The target was a DUF2442 domain-containing protein from Gemmatimonadota.

Target sequence: MSVIIPAILHVTDARIVSAYRLWLRFNDGAEGVADLSHDLDAPVFEPPKDPAHFAAGQLDPMLHTVVWPCGADFAPEFLRSRITTASA

Starting minibinder sequence: MMKFDKNKPYSYGEAKLLVEMYAENGILSAEQVKIIMSVFKEAAEKHPSGDVVEPFKKVFEKVLQ

Computed backbone of the complex, before any changes:
Amino acid sequence: MSVIIPAILHVTDARIVSAYRLWLRFNDGAEGVADLSHDLDAPVFEPPKDPAHFAAGQLDPMLHTVVWPCGADFAPEFLRSRITTASA
Amino acid sequence: MMKFDKNKPYSYGEAKLLVEMYAENGILSAEQVKIIMSVFKEAAEKHPSGDVVEPFKKVFEKVLQ
Repeated sequence: MSVIIPAILHVTDARIVSAYRLWLRFNDGAEGVADLSHDLDAPVFEPPKDPAHFAAGQLDPMLHTVVWPCGADFAPEFLRSRITTASA
Repeated sequence: MMKFDKNKPYSYGEAKLLVEMYAENGILSAEQVKIIMSVFKEAAEKHPSGDVVEPFKKVFEKVLQ
């Protein structure tokens, strides 16, 4: 018997919609668009304030969330709280 | 194998991977994982930025001692 670990929320798909906006799908079946324009205040998020850098964010299949080239990411739990359920 | 370094700036994804890896290698017990992941979840709910990793590092460090 393996150790029972609580279900961990994962981002399963991500696309850059526009500057500071991501479309996201999660392993609980939810999907939507998150607007992160107000969530880049920490020093680690200074590079993604540049729209070109933000557009370089990618879903990392090992980390199960969106990661930017500077090393910044968001917790899937935070991203899940930021989506609206409107599809494009 | 990735090794915990209290001075490294971890991303959220890296922190979760580290916990999972240490659990798979038997370094952390199921109870220790629950404690660490509880702190991680609480911090992620309260903070919109990557700066929330520091509370996780403190509890992770304590558990490994």

All structures and effects on binding came from computational predictions of the complex, not from measurements.

The first candidate, Glu14→Asp + Gly50→Glu in the binder, ranked worse than the starting design, which remained the parent. It shortened an acidic side chain in helix 1 and added another in a loop. Neither design could be placed reliably on the target, so contacts offered no explanation.

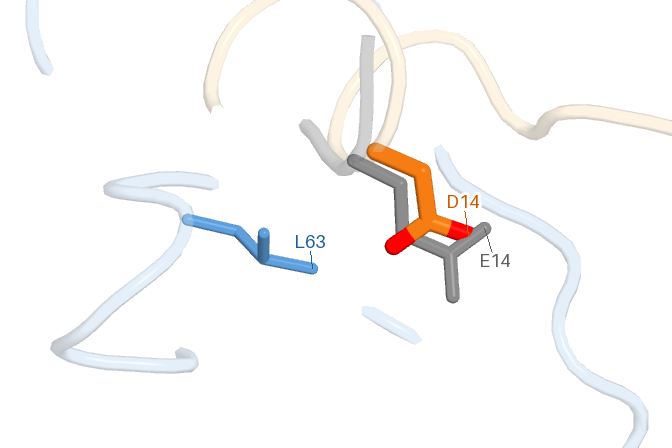
Glu14→Asp near target Leu63, with the old side chain in gray, the new one in orange and the target in blue. Each close-up shows one of several predicted models, with close polar atoms joined by dashes; the discussion ignores those that don't recur across predictions.

Ser49→Tyr left the ranking about the same and was not kept. With an aromatic ring in this loop, the binding mode was still uncertain.

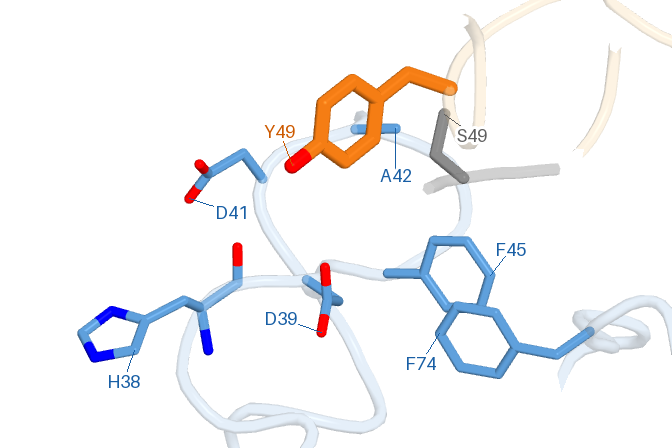
Ser49→Tyr with target residues including Asp39, Phe45 and Phe74.

Ala30→Gly + Asp51→Asn also ranked level with the parent and was dropped. Removing a methyl group from helix 2 and a charge from the following loop did not settle the binder's placement.

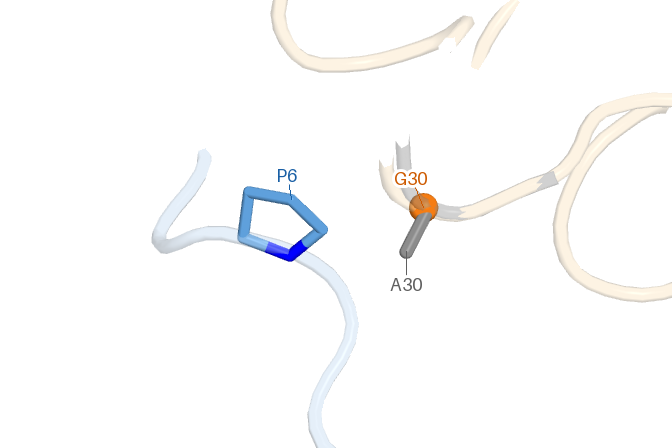
Ala30→Gly near target Pro6, with the old binder superimposed on the new pose.

Ala44→Leu + Pro48→Ala was predicted to impair binding. The mutations enlarged a helix 2 side chain and removed a loop proline, but the complex was too uncertain to show why the pair fared worse.

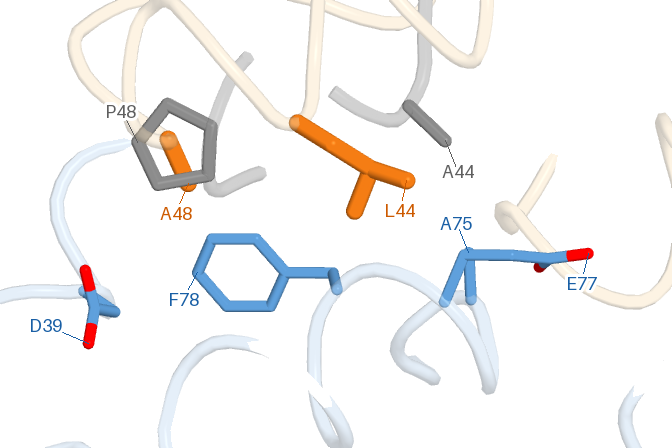
Ala44→Leu + Pro48→Ala with target Asp39, Ala75, Glu77 and Phe78.

Tyr12→Asn ranked far better and became the parent. The binder now adopted a defined pose, with Asn12 of helix 1 resting against target Ala75. Asn12 hydrogen-bonded to target Asp73 through both its backbone and its side chain, and also engaged the backbone of Asp73. A short amide can both donate and accept hydrogen bonds close to the main chain, which probably suited this target loop better than a bulky ring.

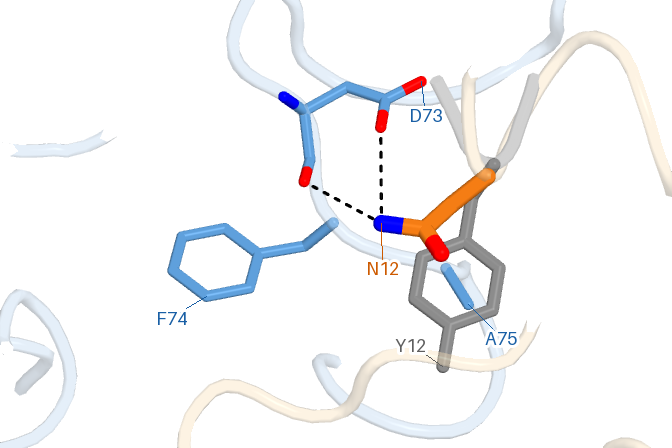
Tyr12→Asn with target Asp73, Phe74 and Ala75.

Lys16→Arg was expected to reduce affinity. In helix 1, Lys16 had lain against target Ile8, Leu9, Pro76 and Glu77. Arginine kept the hydrogen bond to the Leu9 backbone and the salt bridge to Glu77, but its packing shifted to Ala75 and Pro76, and binder Glu14 lost contact with target Leu63. Since the charge was unchanged, the cost may have come from shape.

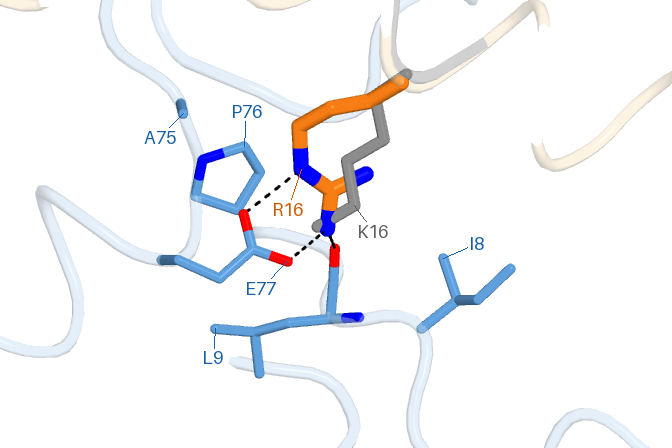
Lys16→Arg with target Ile8, Leu9, Pro76 and Glu77.

For Ser11→Thr + Lys16→Tyr, the prediction was a large improvement in binding, and both mutations were carried forward. Thr11, in the loop before helix 1, kept serine's hydrogen bond to target Asp73. Tyr16 gave up the salt bridge, lay against target Ala75 and Pro76, and hydrogen-bonded to the Glu77 backbone. Binder Glu14 and Glu20 lost their packing against target Leu63 and His10, respectively. Aromatic rings pack well on proline, a plausible source of the gain, although the two mutations were not tested separately.

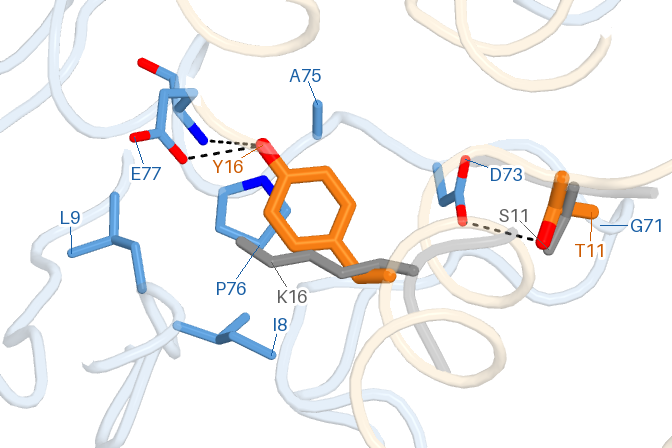
Ser11→Thr + Lys16→Tyr with target Asp73, Ala75, Pro76 and Glu77.

Thr11→Ser + Tyr16→Asn ranked far worse than this new parent. Ser11 still bonded to target Asp73, but Asn16 reached only target Pro76. Among other shifts, binder Asn12 lost a hydrogen bond to Asp73, and binder Ala44 lost contact with target Glu77. Asparagine was probably too small to cover the surface that the ring had occupied.

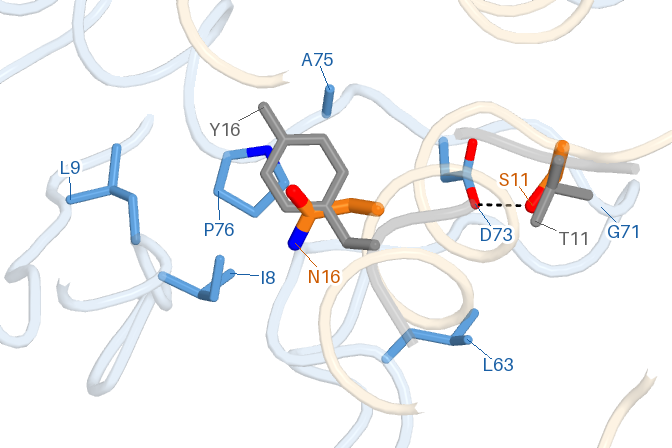
Thr11→Ser + Tyr16→Asn with target Asp73, Ala75 and Pro76.

Tyr16→Arg + Ala30→Pro was predicted to impair binding severely. Arg16 bonded to the backbone of target Leu9 and paired with Glu77, but lost tyrosine's contacts with Ala75 and the Glu77 backbone. Binder Ala30 had only grazed the target's N-terminal stretch, and Pro30 made no lasting contact. Either the missing ring or a proline in helix 2 could have contributed.

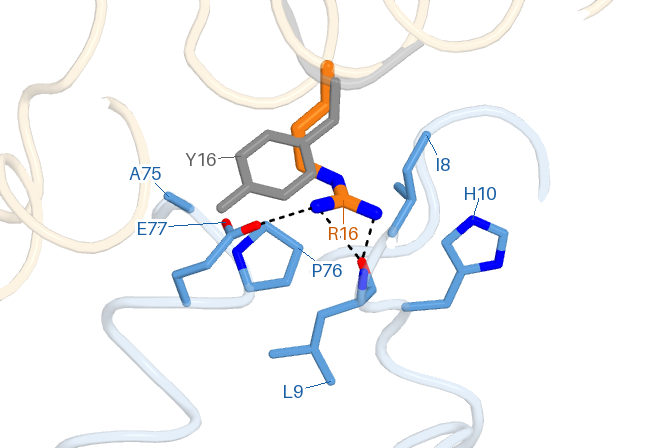
Tyr16→Arg with target Leu9, Ala75, Pro76 and Glu77.

Glu14→Gln + Ala23→Met was expected to enhance affinity, and this candidate became the parent. Both sites lay in helix 1. Position 14 only brushed target Leu63 before and after. Ala23 had scarcely reached target Ile5, whereas Met23 packed against target Ile8, while binder Lys34 lost contact with target Pro6. The longer nonpolar side chain may have helped by covering the isoleucine, but removing the charge at position 14 could also have mattered.

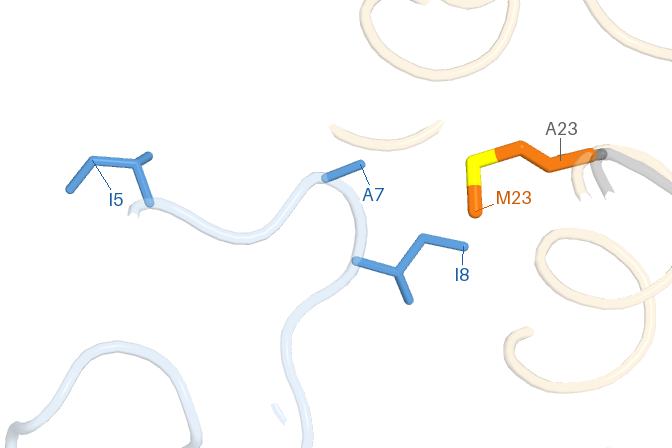
Ala23→Met with target Ile5, Ala7 and Ile8.

With Tyr16→Arg + Ser38→Glu, the design ranked far worse. In the current parent, Tyr16 hydrogen-bonded to both the backbone and the side chain of target Glu77. Arginine replaced these bonds with a salt bridge and a bond to the target's Leu9 backbone. Binder Asn12, Val19 and Lys41 lost their packing against target Phe74, Ile8 and Glu77, respectively. Position 38, in helix 2, had no persistent target contact in either form.

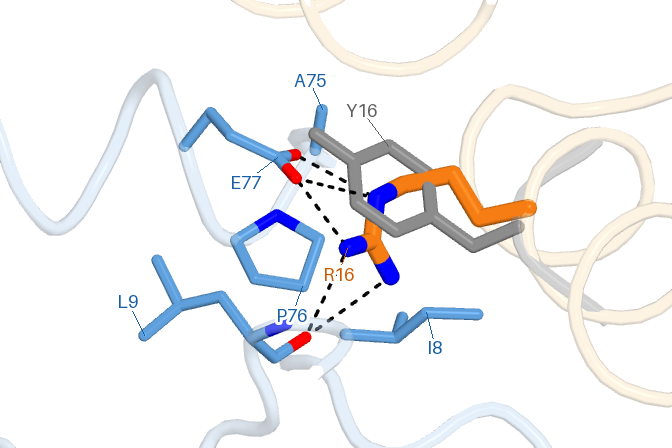
Tyr16→Arg with target Ile8, Leu9, Ala75, Pro76 and Glu77.

Tyr16→Arg alone was expected to reduce affinity sharply. Arginine still touched target Ala75 and Pro76 and paired with Glu77, yet the same contacts of binder Asn12, Val19 and Lys41 disappeared. This mutation was therefore enough to cause a large drop. The rigid ring seemed to support the surrounding interface in a way that a flexible side chain did not, even one of complementary charge.

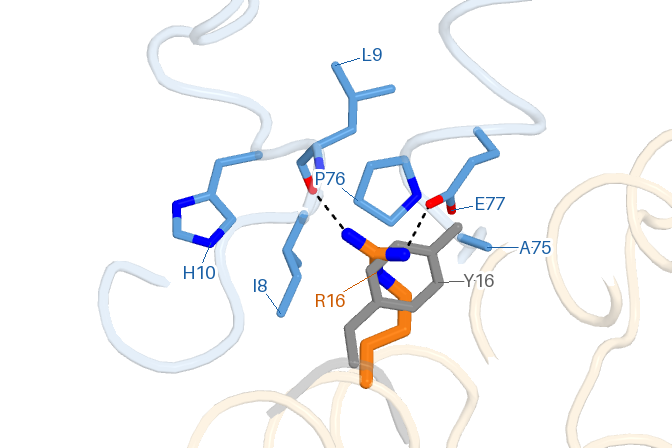
Tyr16→Arg beside target Ile8 to His10 and Ala75 to Glu77.

The candidate Tyr16→Arg + Glu45→Leu ranked far worse. Arg16 again traded tyrosine's hydrogen bonds to target Glu77 for a salt bridge. In helix 2, Leu45 skimmed target Glu77 and Ser81, where Glu45 had made no stable contact. Binder Phe40 and Pro48 gained packing, but Asn12 lost its bond to the target's Asp73 backbone and its contact with Phe74, and binder Met23 came away from target Ile8. The new packing apparently could not make up for losing tyrosine.

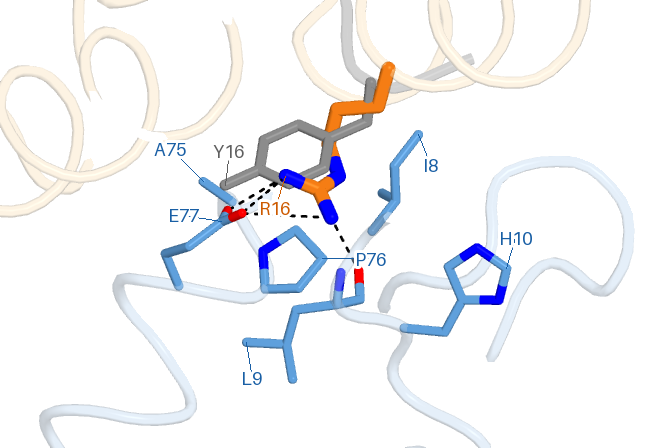
Tyr16→Arg with target Leu9, His10, Pro76 and Glu77.

Asp51→Phe was predicted to impair binding greatly. Neither residue at this loop position engaged the target consistently, and the only contact lost was between binder Val19 and target Ile8. The contacts did not account for so large an effect.

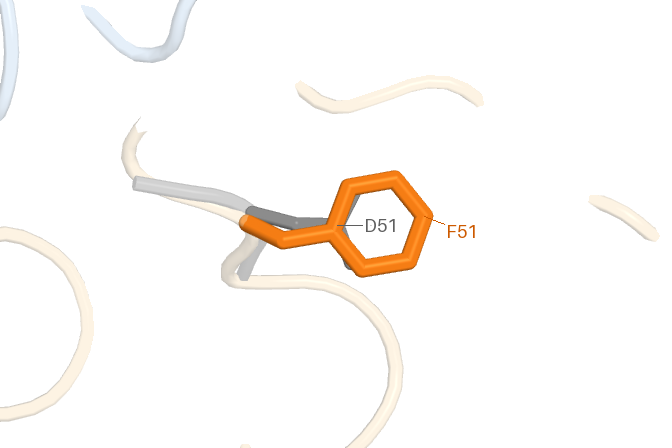
Asp51→Phe, with no target residue near enough to be shown.

Tyr16→Arg + Lys41→Glu brought a steep reduction in expected affinity. Arg16 again bonded to target Leu9 and Glu77, while binder Asn12 and Val19 lost their packing against target Phe74 and Ile8. Lys41 in helix 2 had rested on Glu77, which Glu41 hardly reached. Repulsion between the two glutamates was plausible, but arginine alone had already ranked far worse.

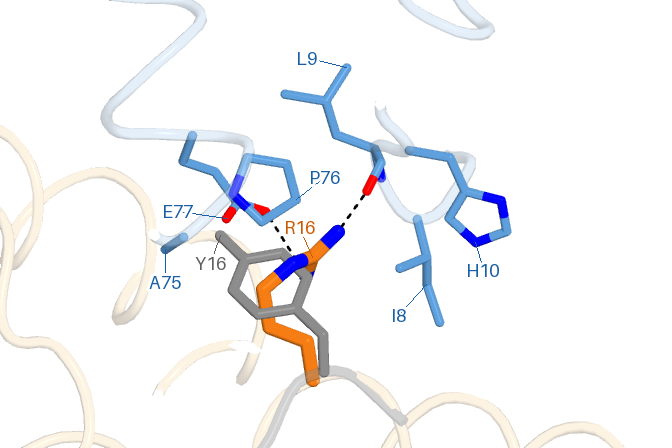
Tyr16→Arg with target Ile8, Leu9, Pro76 and Glu77.

Lys8→Arg made no appreciable difference to the ranking, and the parent was retained. The mutation preserved the charge at a loop position where neither side chain had a lasting target contact.

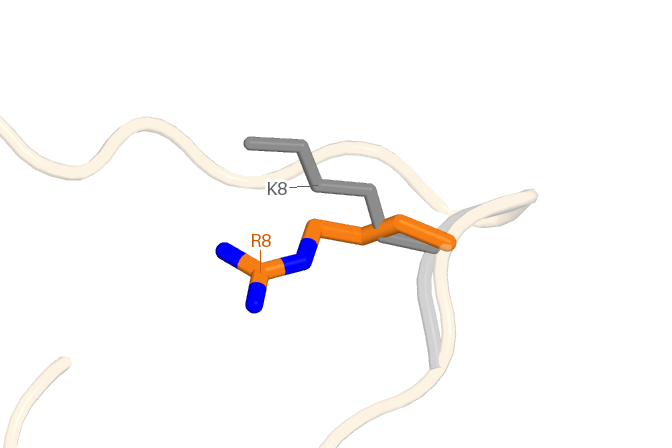
Lys8→Arg, with no target residue within drawing range.

Ala44→Gly ranked far worse. The alanine methyl group in helix 2 had fitted against target Glu77 and Phe78, whereas glycine only grazed Phe78. Binder Tyr16 gained packing on Glu77 but lost its hydrogen bond to that side chain. Binder Lys41 also lost contact with Glu77, and binder Ser49 lost its bond to the backbone of target Asp39. The methyl group probably helped seat this end of the helix, which glycine may also have made more flexible.

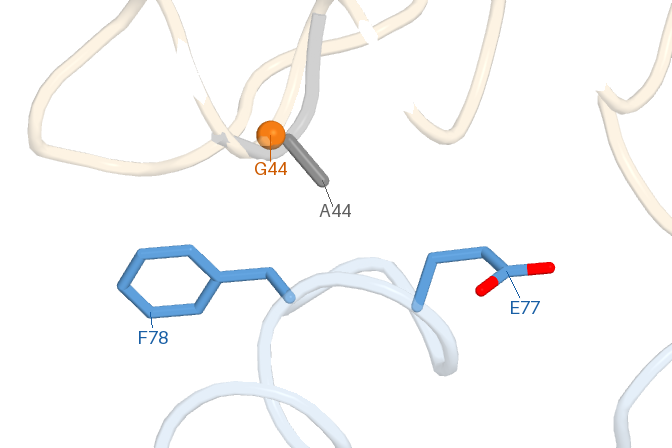
Ala44→Gly with target Glu77 and Phe78.

The best design overall carried Ser11→Thr + Tyr12→Asn + Glu14→Gln + Lys16→Tyr + Ala23→Met. It ranked far better than the start and had a confidently predicted interface.

Final sequence: MMKFDKNKPYTNGQAYLLVEMYMENGILSAEQVKIIMSVFKEAAEKHPSGDVVEPFKKVFEKVLQ

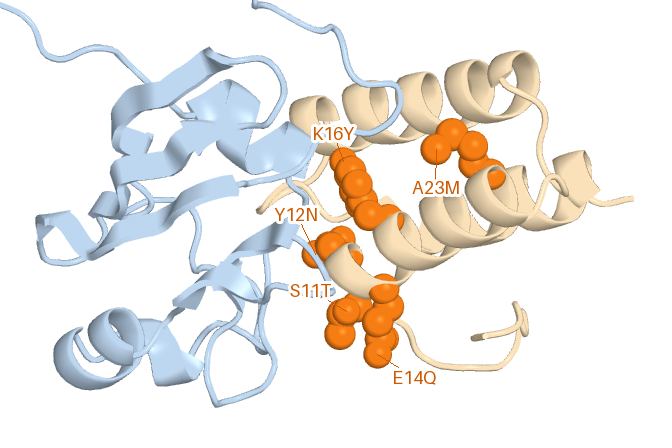
The final complex, with the target in pale blue, the binder in pale orange and the side chains that differ from the start as orange spheres.

The predictions favored a binder that held the target's Asp73 to Phe78 stretch through hydrogen bonds and close packing. The main binder positions were 12, where a small amide engaged Asp73 alongside Thr11 and the Gly13 backbone; 16, where tyrosine covered Ala75 and Pro76 and bonded to Glu77; and 44, where alanine met Glu77 and Phe78. In the favored design, nonpolar Val19, Met23, Val33 and Met37 also gathered around target Ile8, while Leu17 lay against target Met62 and Leu63. The predictions disfavored tyrosine at binder position 12, glycine at 44, phenylalanine at 51 and arginine at 16, despite its salt bridge. Asparagine at 16 also fared poorly, though it was only tried together with Thr11→Ser.